Designing a minibinder against a bacterial Smr domain

How can a small helical protein cover exposed hydrophobic side chains while accommodating the charged groups around them? This site on a bacterial Smr domain-containing protein poses that problem: a tryptophan, an isoleucine and leucines lie among lysines, an arginine and several acidic residues. All structures and binding changes described here are computed predictions, not experimental observations.

Target sequence: MLKTINLEEGFPTVEQARQKMLRELDLARRAGHKGVKLIHGYGSSGVGGEIRLSVGRALQEMKRHGEIAFVIYGENWGISDPDTWALLKLRPSLKKEEDLGRKNRGITVVWF

Starting binder: MSYFDEAFGPNGLYNLSEEEKAILEEHGDALSKFTKENPDYTEEDVDARFKAAFEAVMALRKAKQ

Predicted starting complex, target first:
Amino acid sequence: MLKTINLEEGFPTVEQARQKMLRELDLARRAGHKGVKLIHGYGSSGVGGEIRLSVGRALQEMKRHGEIAFVIYGENWGISDPDTWALLKLRPSLKKEEDLGRKNRGITVVWF
Amino acid sequence: MSYFDEAFGPNGLYNLSEEEKAILEEHGDALSKFTKENPDYTEEDVDARFKAAFEAVMALRKAKQ
Repeated sequence: MLKTINLEEGFPTVEQARQKMLRELDLARRAGHKGVKLIHGYGSSGVGGEIRLSVGRALQEMKRHGEIAFVIYGENWGISDPDTWALLKLRPSLKKEEDLGRKNRGITVVWF
Repeated sequence: MSYFDEAFGPNGLYNLSEEEKAILEEHGDALSKFTKENPDYTEEDVDARFKAAFEAVMALRKAKQ
């Protein structure tokens, strides 16, 4: 199962959530976790939507620089997404992840 | 050889038509419903549904040859 990192709890500002993500990703990687599930929310509350956008930009930069291998947005975490197929080949136990196929826009799967 | 390997091979899930994308989406919705209704589902249950999705796309491609 993926380690869960909650970026919404405590009603953070967008920058606080982004900084928490960077710290927690580094800690998870150093602790030997192979991947994480980020909980950032989705735009219905306003702040959640901005957190998702900021987090998404940072994750794409990290992927471009080779710091993470997969960034799979929750709406894409499923059968119709080629990156999901690749990750499930690499780690079959993720087939049991709760959010698989749920189109949950409030989460993102990150694999180092 | 697993169907996951075939999905990334030369006859894989690339350059999907709109019909093929719709097939994958239908299988995704069905998987989501199945796992909600059957919380004791297994990795094998999920694997079977991914395999069925792949086979459905391949069958459509074969029918158009």

The binder has three helices. Helices 1 and 3 face target W85, L88 and nearby lysines, while helix 2 meets the target loops carrying I79, R102 and K103. Each variant is made from the running best, initially the starting binder, and compared with it.

What does K36R do in binder helix 2?

Prediction: It ranks about the same and is not kept. The lysine lies against target R102, and arginine leaves two positive charges close together, so any repulsion probably persists.

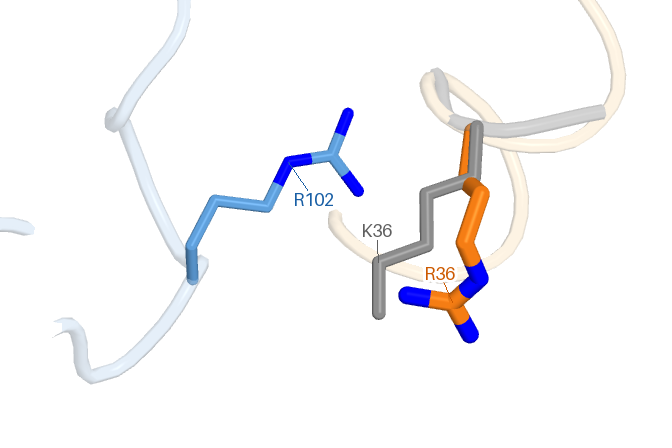
K36R beside target R102, with the old side chain gray, the new one orange and target residues blue. These views use one predicted model apiece and draw its polar contacts as dashes; the text follows the consensus of the predictions, so the two can differ.

How does Y41V fare in the loop before binder helix 3?

Prediction: It ranks lower. Tyrosine rests against target K96 and forms hydrogen bonds with it, whereas valine makes no lasting target contact. Binder S32 also loses hydrogen bonds to target R102, suggesting that the effect spreads beyond the loop.

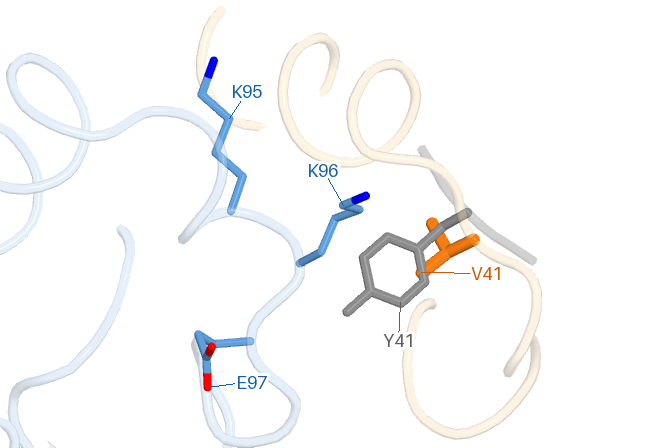
Y41V with target K95, K96 and E97.

What follows from T35Y in binder helix 2?

Prediction: The variant underperforms in silico. Threonine's hydrogen bond to target R102 gives way to one with the L100 backbone, and the ring lies along L100, G101 and R102. However, binder S32 loses its hydrogen bonds to that loop, so accommodating the ring may cost more than it gains.

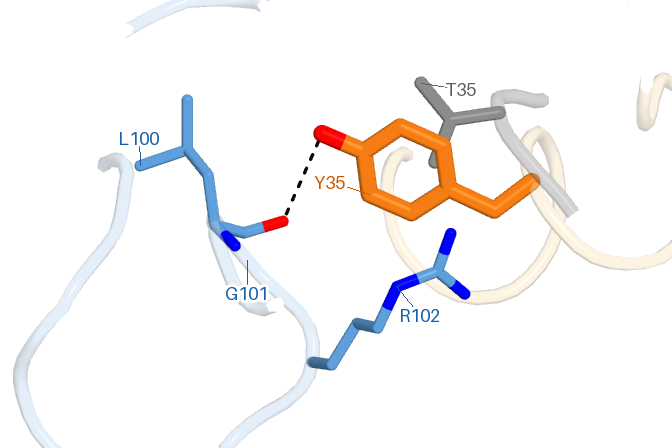
T35Y with target L100, G101 and R102.

What happens when E43K reverses a charge in binder helix 3?

Prediction: The ranking is essentially unchanged, and glutamate stays. Either side chain lies against target K95 and K96, which suggests that this contact depends more on the carbon chain than on its charge.

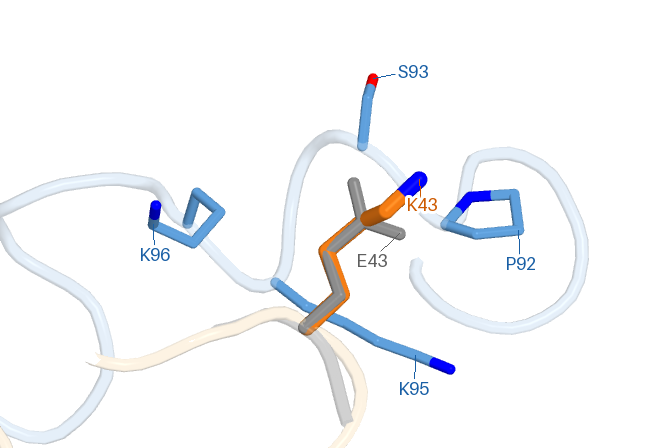
E43K with target P92, S93, K95 and K96.

How does F4L/F8A, which removes two rings from binder helix 1, compare?

Prediction: It ranks higher and becomes the running best. Leucine keeps the phenylalanine's contacts with target W85, L88 and K95, though not K89. Alanine touches K89 in place of W85 and A86, and binder F50 gains contact with target L100. Smaller side chains may let the helices settle better, but neither change can be credited alone.

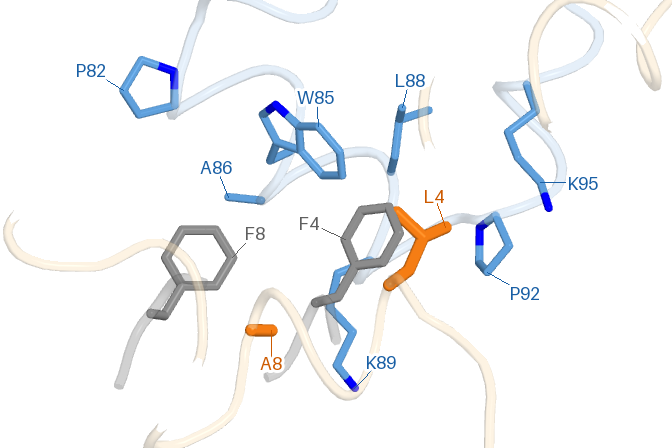
F4L/F8A with target residues including W85, A86, L88, K89 and K95.

What is the effect of L24K in binder helix 2?

Prediction: The variant is less likely to bind, by the model. Leucine contacts target I79. Lysine keeps that contact, reaches S80 and W85, and hydrogen-bonds to the I79 backbone. The cost of drawing a charge out of water beside hydrophobic residues may outweigh these additions.

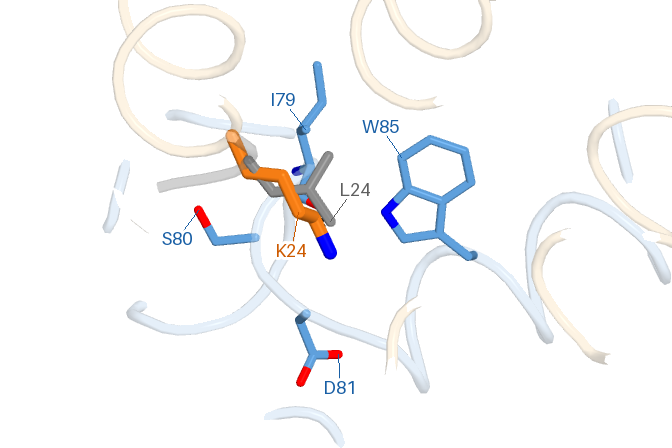
L24K with target I79, S80, D81 and W85.

Where does F50V, in binder helix 3, rank?

Prediction: Far lower. Phenylalanine spans target G78, I79, T84, W85, L88 and L100, and with valine the model cannot place the binder reliably. A short, branched side chain probably leaves this largely hydrophobic patch unfilled.

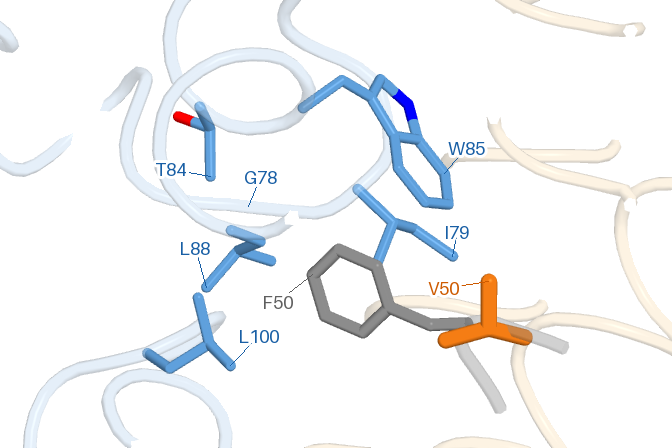
F50V with target G78, I79, T84, W85, L88 and L100.

Does the extra methylene of D29E matter in binder helix 2?

Prediction: It does, and the variant ranks lower. Aspartate forms a salt bridge with target K103, while glutamate hardly meets that lysine. Since the charge is the same, the pairing seems to depend on where the carboxylate sits.

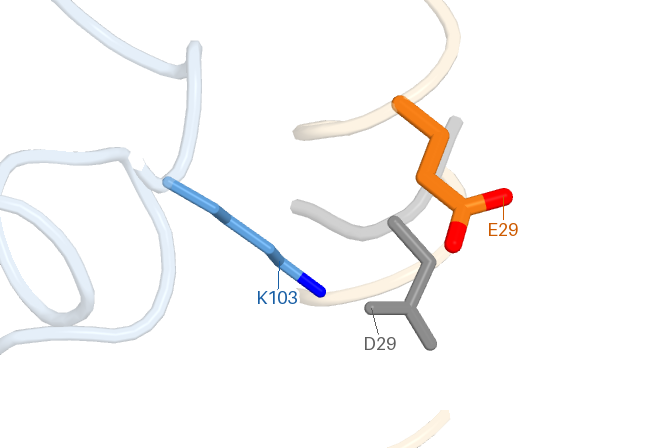
D29E beside target K103.

What does L13R do in the loop after binder helix 1?

Prediction: It underperforms in silico. Leucine lies against target W85, whereas arginine contacts P82 and forms a salt bridge with D83. Binder D5, A7 and F50 lose their respective contacts with target K89, W85 and L100. The new ion pair apparently fails to repay those losses.

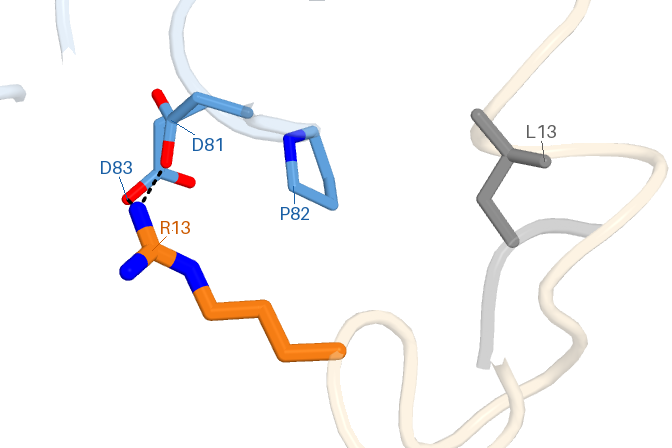
L13R with target D81, P82 and D83, the old binder overlaid on the new pose.

How does L13F/G28L fare, altering that binder loop and helix 2 together?

Prediction: It ranks far lower, and no dependable bound arrangement emerges. Beforehand, binder L13 contacts target W85, and binder G28 only grazes target I79, G101 and K103. Either larger side chain could crowd the interface, and this variant cannot separate their effects.

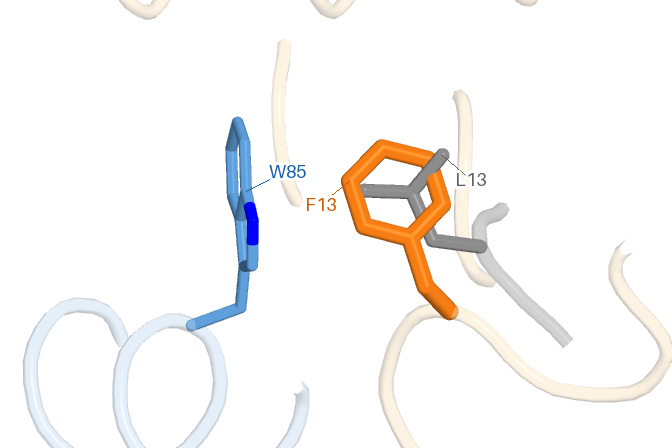
L13F beside target W85, the variant overlaid on the earlier design's pose.

What comes of S32W in binder helix 2?

Prediction: By the model, this variant is far less likely to bind. In the running best, serine hydrogen-bonds to the backbone of target R102 and touches K103. Tryptophan simply rests against R102. Its broad indole may fit this loop poorly, although the contacts alone do not explain so large a drop.

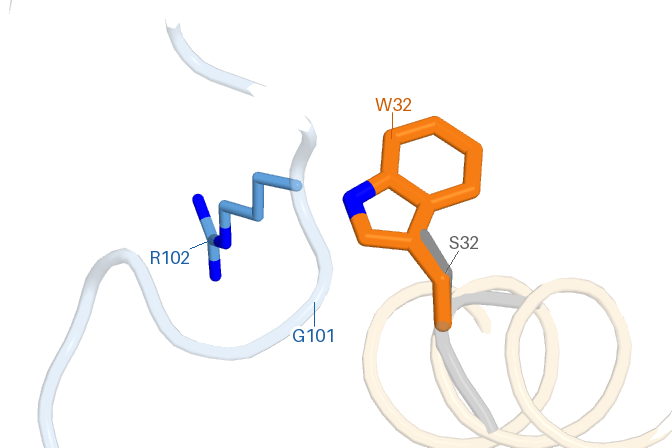
S32W with target G101 and R102, the old binder overlaid on the new pose.

How does T35L in binder helix 2 compare?

Prediction: It outperforms the running best in silico and is carried forward. Threonine at this stage only leans on target R102, while leucine covers both G101 and R102. A moderate aliphatic side chain may fit against the loop more easily than the rigid tyrosine tried earlier.

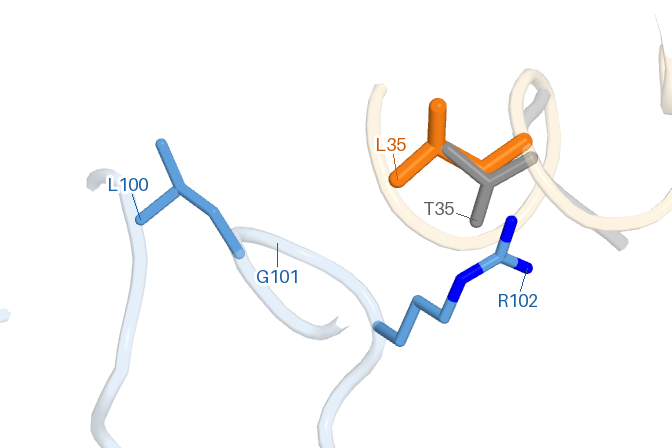
T35L with target L100, G101 and R102.

What happens with L16S in the loop after binder helix 1?

Prediction: The design ranks higher and becomes the running best. Neither residue holds a steady contact with the target, but nearby binder Y14 now meets target P82 and D83 and hydrogen-bonds to D83. The benefit is probably indirect, perhaps through a shift in the loop's shape.

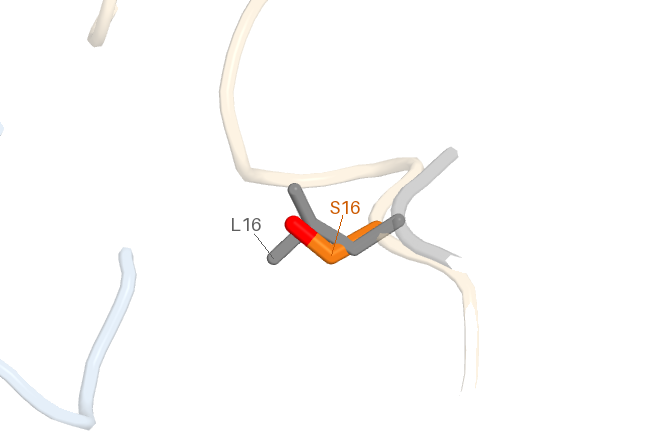
L16S, with no target residue near enough to be drawn.

What is the effect of Y3L in binder helix 1?

Prediction: The variant ranks lower. Leucine still touches target W85, as tyrosine does, but binder L24 loses contact with target I79, and binder A53 with target W85. The ring may help to hold the surrounding interface in place.

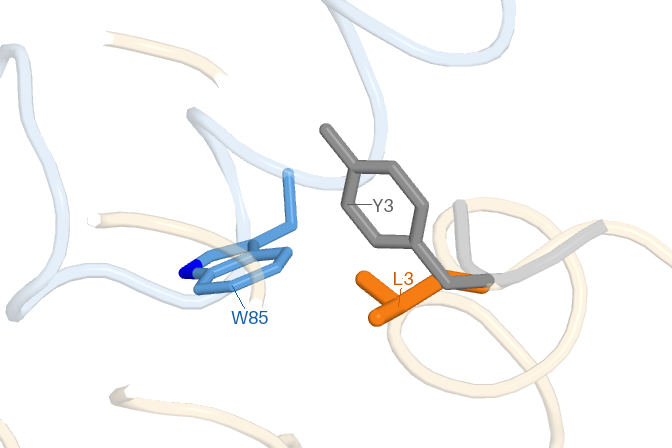
Y3L beside target W85.

Does L31M in binder helix 2 alter the ranking?

Prediction: Hardly at all, so leucine stays. Methionine keeps the contact with target I79 but not G101, while binder V46 gains one with target K95. Either hydrophobic side chain seems adequate beside the isoleucine.

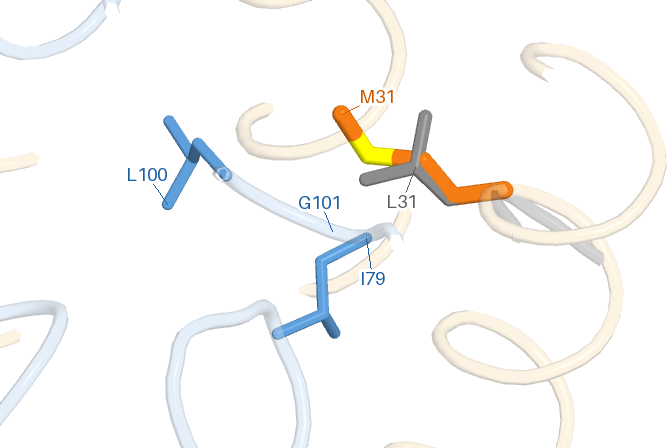
L31M with target I79, L100 and G101.

How does S32Y/R49T, in binder helices 2 and 3, fare?

Prediction: It comes out about level and is not kept. Tyrosine adds target R102 to serine's contact with K103, while binder E25 loses its salt bridge to that lysine. Binder position 49 only brushes target I79 either way. A ring at position 32 can therefore be tolerated in this setting, though the two changes could offset each other.

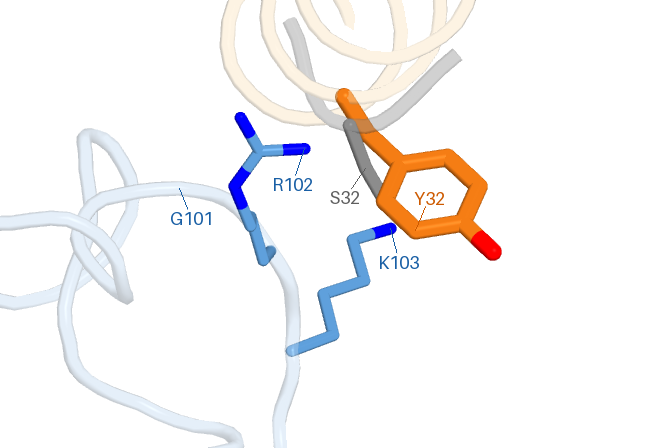
S32Y with target G101, R102 and K103.

What does E43V do in binder helix 3?

Prediction: The variant is about as likely to bind, by the model, and glutamate stays. Valine still lies against target K95 and K96 but gives up the salt bridge that glutamate now makes with K95. As with E43K, charge appears to matter little here.

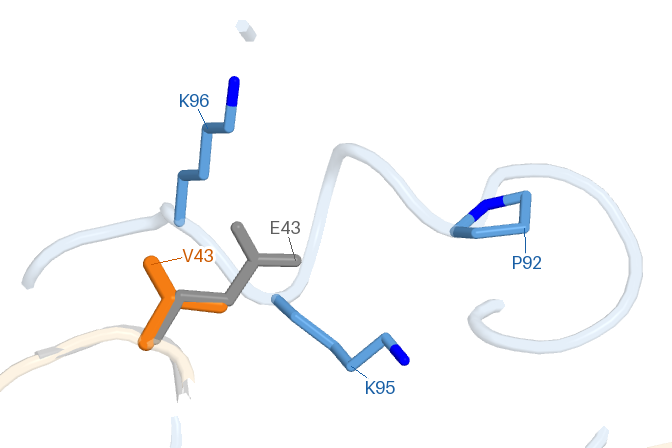
E43V with target P92, K95 and K96.

What follows when E25K reverses a charge in binder helix 2?

Prediction: The rank holds roughly steady, and the change is not kept. The salt bridge with target K103 disappears, and the new lysine only skims target S80. That bridge may be worth little because water competes for surface charges.

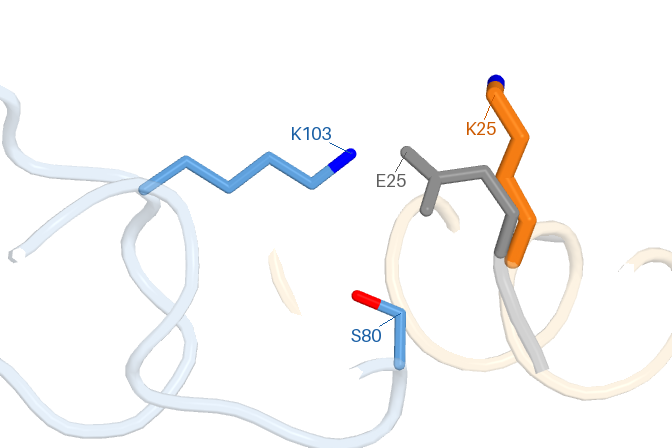
E25K with target S80 and K103.

The best design overall carries F4L/F8A/L16S/T35L. It ranks far higher than the starting binder, and its interface is predicted with confidence.

Final binder: MSYLDEAAGPNGLYNSSEEEKAILEEHGDALSKFLKENPDYTEEDVDARFKAAFEAVMALRKAKQ

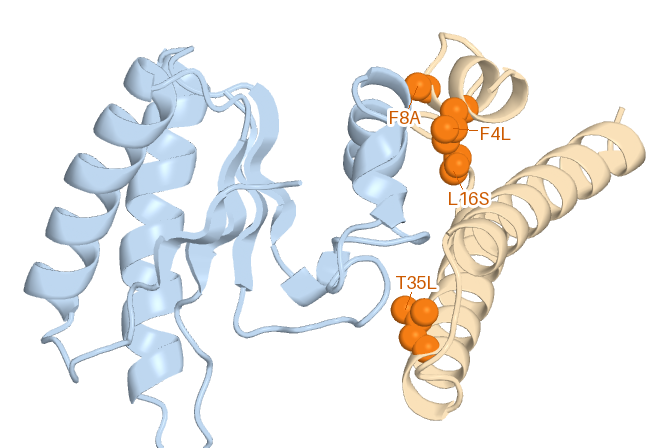
The final complex, with the target pale blue, the binder pale orange and side chains that differ from the start as orange spheres.

The predictions favor a binder that covers target I79, W85 and L88 with well-fitted hydrophobic side chains. On the binder, that means aromatic rings at F50 and Y3, leucines at 13 and 24, leucine or methionine at 31, and the smaller L4/A8 pair. Around this core, they favor leucine at binder position 35 against target G101 and R102, and aspartate at 29 opposite target K103. In the binder loops, tyrosine is preferred to valine at 41, and serine at 16 may help Y14 reach target P82 and D83.

Binder positions 25 and 43 tolerate charge reversal in the model. The changes to avoid are shrinking F50, putting positive charges at 13 or 24, lengthening D29, introducing tryptophan at 32 or tyrosine at 35, and enlarging 13 and 28 together. Across these variants, the predictions favor preserving the hydrophobic fit over adding a hydrogen bond or salt bridge at its expense.